The surface this nanobody covers is mostly helix, a spread of alanines and larger nonpolar side chains interspersed with a few charged ones. It belongs to a putative pterin-4-alpha-carbinolamine dehydratase from a Xanthomonadales bacterium. All structures and binding effects described here are computed predictions, not measurements.

Target sequence: MTELAKMHCQARQGEADRLPKSETHRWLAELPRWELSADGHSIVRNFKFPDFLTAVAFVNVLAAMAEAENHHPDLELGYGRCSVHFNTHDVGGLSLNDFICASKTDALYAASGADRE

Starting nanobody: QVQLQQSGGGLVQAGGSLRLSCAASGRTDDILLMGWFRQAPGKEREFVGGIFWIGGATTYADSVRGRFTISRDDAKATVYLQMNSLKPEDTAVYYCATITLELILSGGGDLLIWGQGTQVTVSS

Residues are numbered sequentially along each chain, not by an antibody scheme. At the start, the binder's Leu32 and Leu33 in CDR1 and Phe52 in CDR2 gather around the target's Val61, while CDR3 lies against the target's Ala64, Met65, Ala68, Ala107, Leu108 and Ala111. Substitutions always refer to the binder, and each design is made from the best design so far.

The first design puts tyrosine in place of Gly107 and alanine in place of Gly108, both in CDR3, and predicted affinity is about unchanged. Both glycines only graze the target near its Lys6. The tyrosine rests against that lysine, while the alanine finds no lasting partner. Elsewhere, the binder's Leu105 gains the target's His8 and its Leu112 loses the target's Ala111, so gains and losses may cancel. Neither substitution is kept.

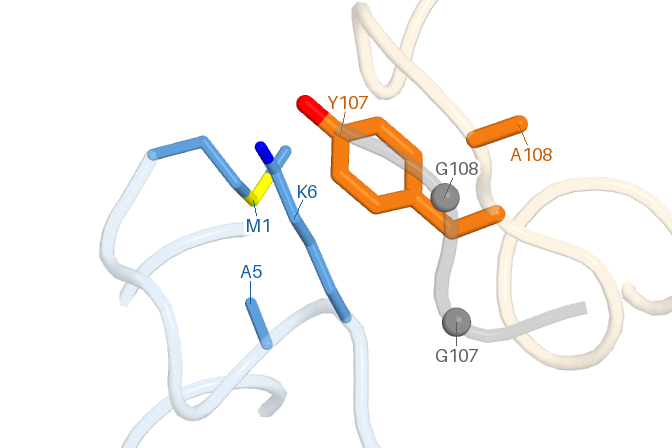
Tyrosine and alanine in place of Gly107 and Gly108 near the target's Met1, Ala5 and Lys6, with old side chains gray, new ones orange and target residues blue. Only one of the repeated predictions is pictured each time, with dashes for its possible hydrogen bonds; the text counts only contacts that most of the models share.

The variant with phenylalanine in place of Leu32 and glycine in place of Leu101 is expected to lose affinity. The leucines sit against the target's Val61 and Ala64, respectively, but the variant cannot be placed reliably on the target. The ring may crowd CDR1, or glycine may leave CDR3 too loose. The effects cannot be separated, and both substitutions are dropped.

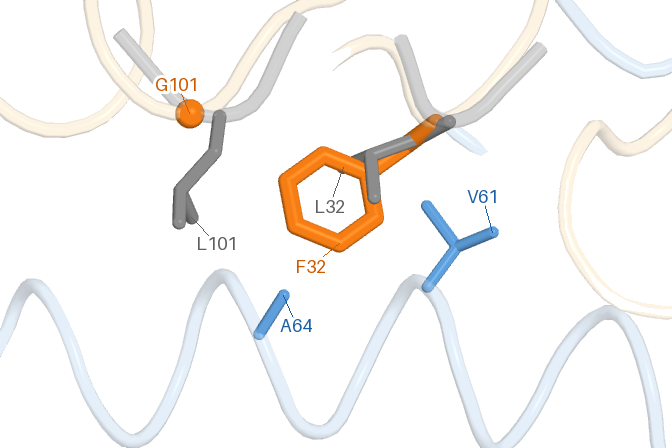
Phenylalanine and glycine in place of Leu32 and Leu101, with the target's Val61 and Ala64.

When valine is introduced in place of Ile104 in CDR3, predicted binding holds steady. Though a carbon shorter, valine still reaches the target's Met65 and Leu108, and its backbone makes a hydrogen bond to the target's Lys104. The binder's Leu112 slips off the target's Ala111. Either branched side chain seems to suit this nonpolar patch, and isoleucine stays.

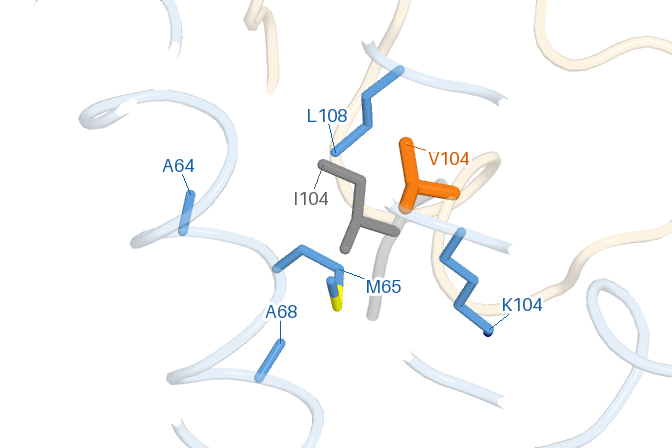
Valine in place of Ile104, with the target's Ala64, Met65, Ala68, Lys104 and Leu108.

The next change is arginine in place of Leu101, and the modelled hold on the target tightens. Leucine lies against the target's Ala64, whereas arginine only brushes it and shows no salt bridge, so the contacts do not account for the gain. This becomes the best design so far.

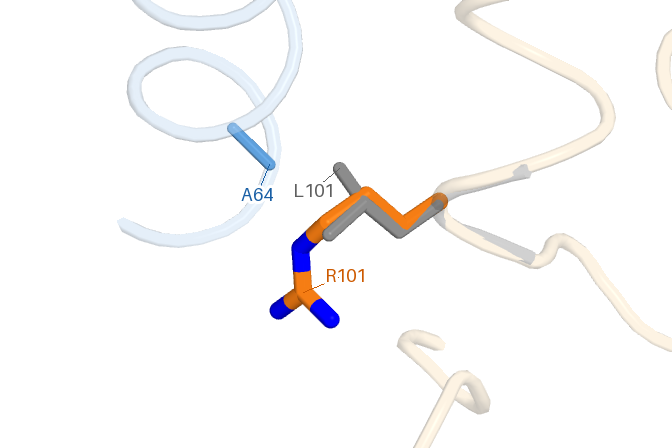
Arginine in place of Leu101, with the target's Ala64.

With phenylalanine in place of Leu32, asparagine in place of Thr58, proline in place of Leu111 and arginine in place of Leu112, predicted binding goes down sharply. No dependable pose emerges. The threonine, in CDR2, hardly meets the target, but the leucines cover its Val61, Ala64, Ala107, Leu108 and Ala111. Proline restricts the backbone and arginine brings charge to a nonpolar spot, so there are several possible causes. None of the substitutions is retained.

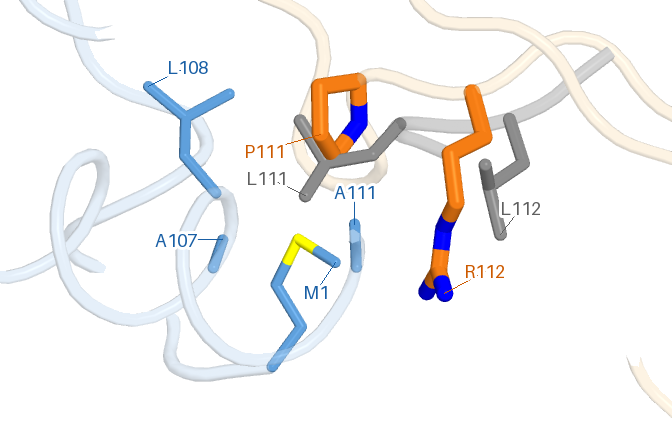
Proline and arginine in place of Leu111 and Leu112, with the target's Met1, Ala107, Leu108 and Ala111.

Aspartate in place of Gly109 in CDR3 leaves computed affinity about where it was. Like the glycine, it only skims the target's Met1 and Lys6. An acid near a lysine might form a salt bridge, but none appears, and glycine remains.

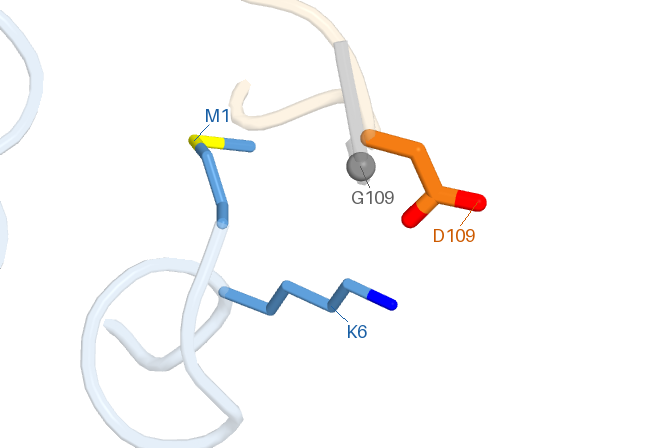
Aspartate in place of Gly109, with the target's Met1 and Lys6.

The design with proline in place of both Leu33 and Arg101 is predicted to lose a great deal of affinity. Beforehand, the leucine rests on the target's Ser112 and the arginine lightly touches its Ala64; afterward, the binder's position is uncertain. Proline lacks a backbone amide hydrogen and limits how a chain can bend, so either substitution might distort its loop. Both are discarded.

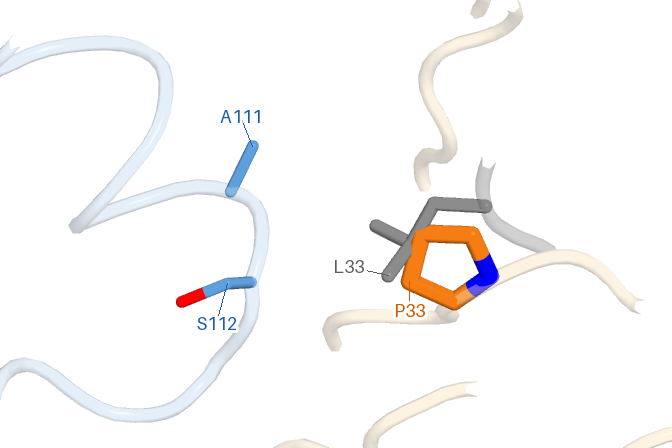
Proline in place of Leu33, with the target's Ala111 and Ser112.

When valine goes in place of Ala57 in CDR2, predicted binding improves. The binder's alanine falls just short of good contact with the target's Leu53, Thr54 and Ala57, and valine settles against all of them. Its extra methyl groups probably fill a shallow gap and shelter nonpolar surface from water. The substitution is carried forward.

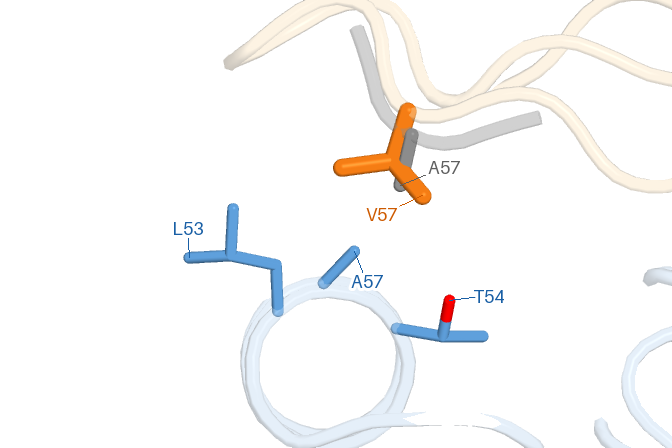
Valine in place of the binder's Ala57, with the target's Leu53, Thr54 and Ala57.

The next design has valine in place of Ile99 and phenylalanine in place of Arg101, and its computed grip is tighter. Valine preserves the isoleucine's contact with the target's Leu108. The ring lies across the target's Ala64 and Ala68, a plausible match because alanines leave room for a flat nonpolar group. The binder's Leu33 gains the target's Val61 and its Ile104 gains the target's Ala68, while its Leu111 loses the target's Ala107. The credit belongs to the pair, and both enter the best design so far.

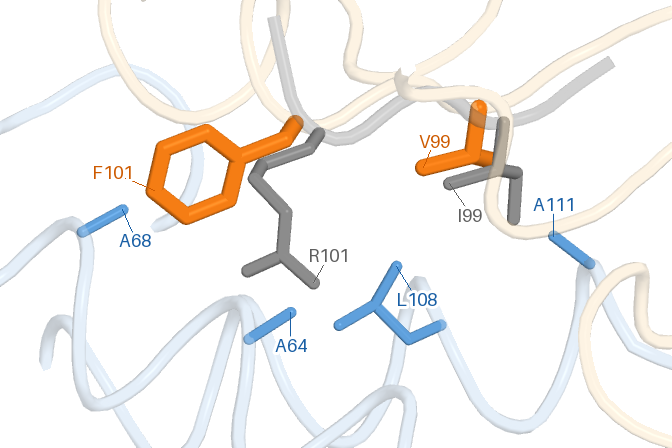
Phenylalanine and valine in place of Arg101 and Ile99, with the target's Ala64, Ala68, Leu108 and Ala111.

With aspartate in place of Gly109 on this new background, predicted binding goes down. The aspartate stays loosely near the target's Lys6 and no longer brushes its Met1, too small a difference to explain the result. A substitution that is neutral in one design can evidently be costly in a close relative. Glycine stays.

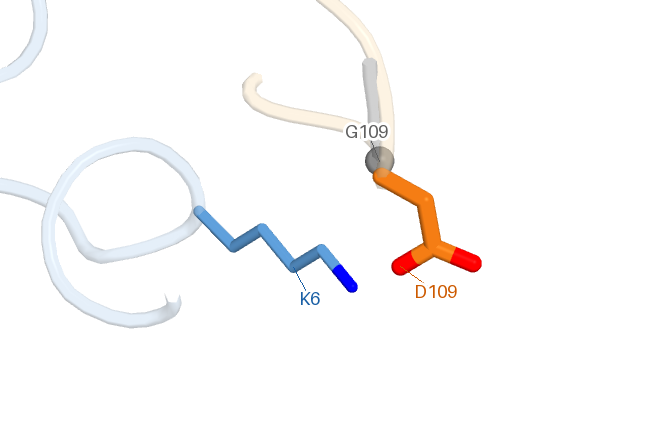
Aspartate in place of Gly109, with the target's Lys6.

Leucine in place of Phe101, valine in place of Ile104, alanine in place of Gly108 and histidine in place of Leu112 together raise predicted affinity. The new leucine keeps the target's Ala68 but releases its Ala64. Valine holds the target's Met65 and trades its Ala68 for its Leu108. Histidine takes over the contact with the target's Ala111, and alanine, like the glycine, has no steady partner.

Outside CDR3, the binder's Leu32 moves from the target's Ala64 to its Val61, and the binder's Leu33 from the target's Val61 to its Ala111. The binder's Phe52 gains the target's Thr54, while framework Phe47 loses the target's Ser112. The benefit may come from this general resettling and cannot be assigned to one substitution. All four are carried forward.

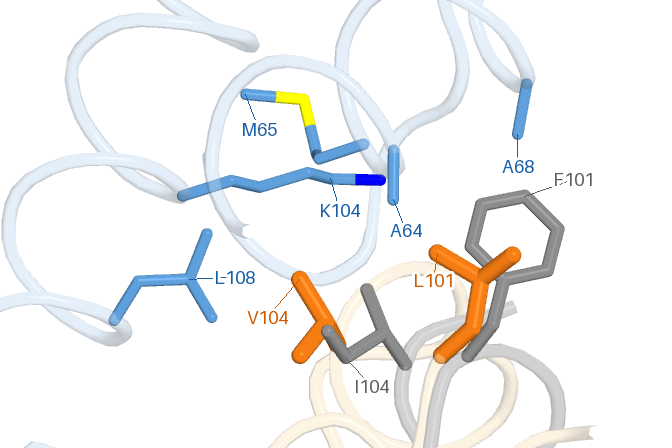
Valine and leucine in place of Ile104 and Phe101, with the target's Ala64, Met65, Ala68, Lys104 and Leu108.

The variant with valine in place of Phe52 and tyrosine in place of Leu105 is expected to bind much more weakly. The phenylalanine spans the target's Thr54, Ala57, Phe58, Val61 and Ser112, of which valine reaches only Ala57 and Val61. The binder's Val57 also loses the target's Thr54. Tyrosine keeps the leucine's backbone hydrogen bonds to the target's His8 and Lys104, but its side chain leaves the target's Ala68 for His8. Losing the broad phenylalanine contact is a likely cause, though it is not tested alone. Neither substitution is adopted.

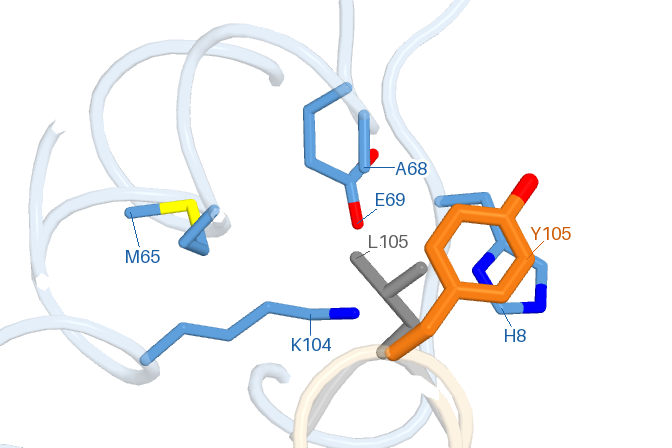
Tyrosine in place of Leu105, with the target's His8, Met65, Ala68, Glu69 and Lys104.

When valine is introduced in place of Ile54 in CDR2, modelled binding holds about level. Isoleucine leans on the target's Asn60, and the shorter valine makes no persistent contact. This meeting of nonpolar and polar side chains apparently contributes little. Isoleucine is left in place.

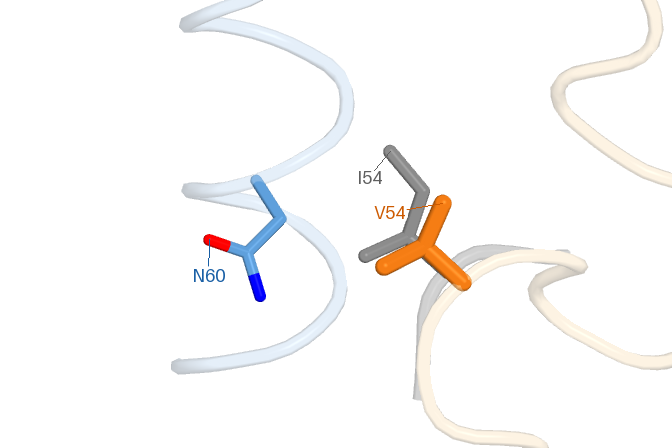
Valine in place of Ile54, with the target's Asn60.

The next change is tryptophan in place of Leu101, and the predicted hold becomes far looser. The indole sits on the target's Ala64 instead of its Ala68. Although the binder's His112 gains a hydrogen bond to the backbone of the target's Ala111, the binder's Leu33, Phe52 and Leu105 lose the target's Ala111, Thr54 and Glu69, respectively. Since leucine, arginine and phenylalanine are each accommodated here in earlier designs, the wide, rigid double ring may push the binder out of register. Leucine stays.

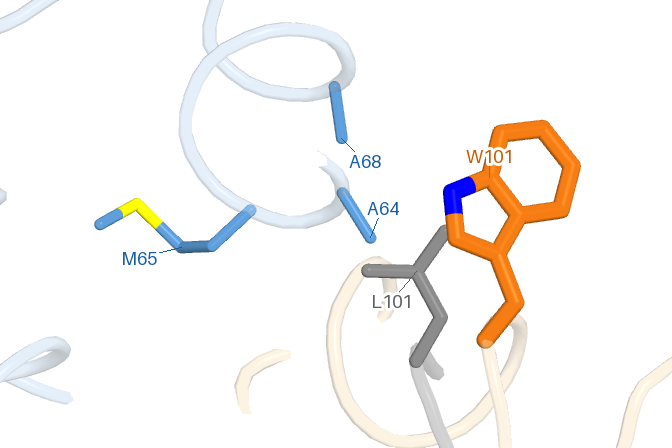
Tryptophan in place of Leu101, with the target's Ala64, Met65 and Ala68.

With phenylalanine in place of Leu111, computed binding goes down. The ring keeps the leucine's contact with the target's Ala107 and extends to its Met1 and Ala5, and the backbone of the binder's Val104 gains a hydrogen bond to the target's Lys104. These added contacts do not explain the decline, and they caution against equating more contact with better fit. The substitution is not kept.

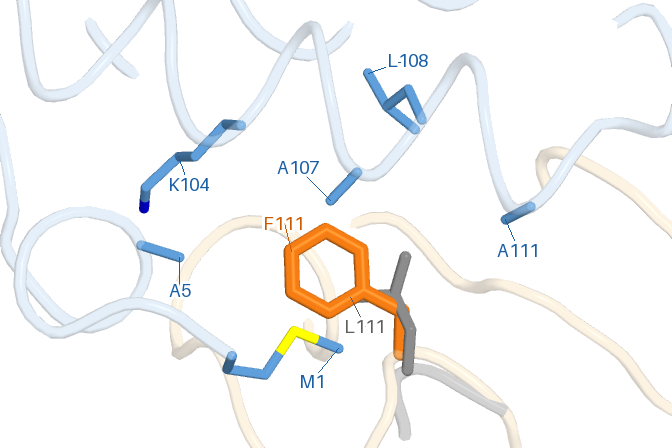
Phenylalanine in place of Leu111, with the target's Met1, Ala5, Lys104, Ala107, Leu108 and Ala111.

The best design overall carries Val57, Val99, Val104, Ala108 and His112, with position 101 back at leucine. It is predicted to bind far better than the starting nanobody, and its interface is modelled with confidence.

Final nanobody: QVQLQQSGGGLVQAGGSLRLSCAASGRTDDILLMGWFRQAPGKEREFVGGIFWIGGVTTYADSVRGRFTISRDDAKATVYLQMNSLKPEDTAVYYCATVTLELVLSGAGDLHIWGQGTQVTVSS

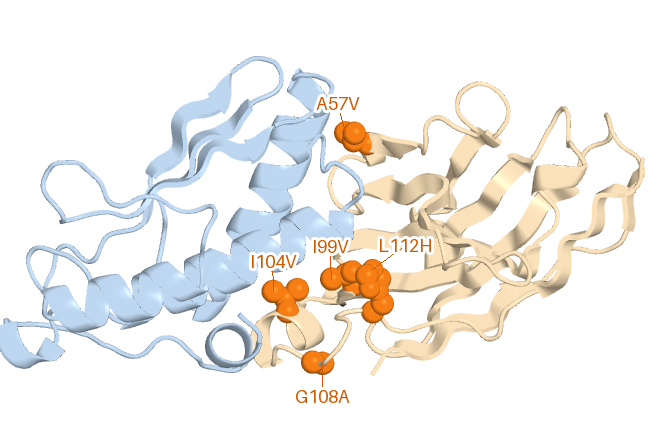
The final complex, with the target pale blue, the binder pale orange and side chains that differ from the start as orange spheres.

For this target, the predictions favor nonpolar side chains sized to a shallow helical surface. In CDR2, they favor phenylalanine at 52, reaching from the target's Thr54 to its Val61 and Ser112, and valine over alanine at 57, against the target's Leu53, Thr54 and Ala57. In CDR1, leucines at 32 and 33 cover the target's Val61, Ala111 and Ser112. CDR3 does well with valine or isoleucine at 104 on the target's Met65 and Leu108, and with leucine at 105, whose backbone bonds to the target's His8 and Lys104. Leucine at 111 and histidine or leucine at 112 cover the target's Ala107 and Ala111.

Binder position 101 accepts varied chemistry, but the predictions weigh against tryptophan there, phenylalanine at 111 and aspartate at 109. They also discourage prolines at the contacting loop positions tried, phenylalanine at 32, glycine at 101, valine at 52 and tyrosine at 105, although these are tested only in combinations.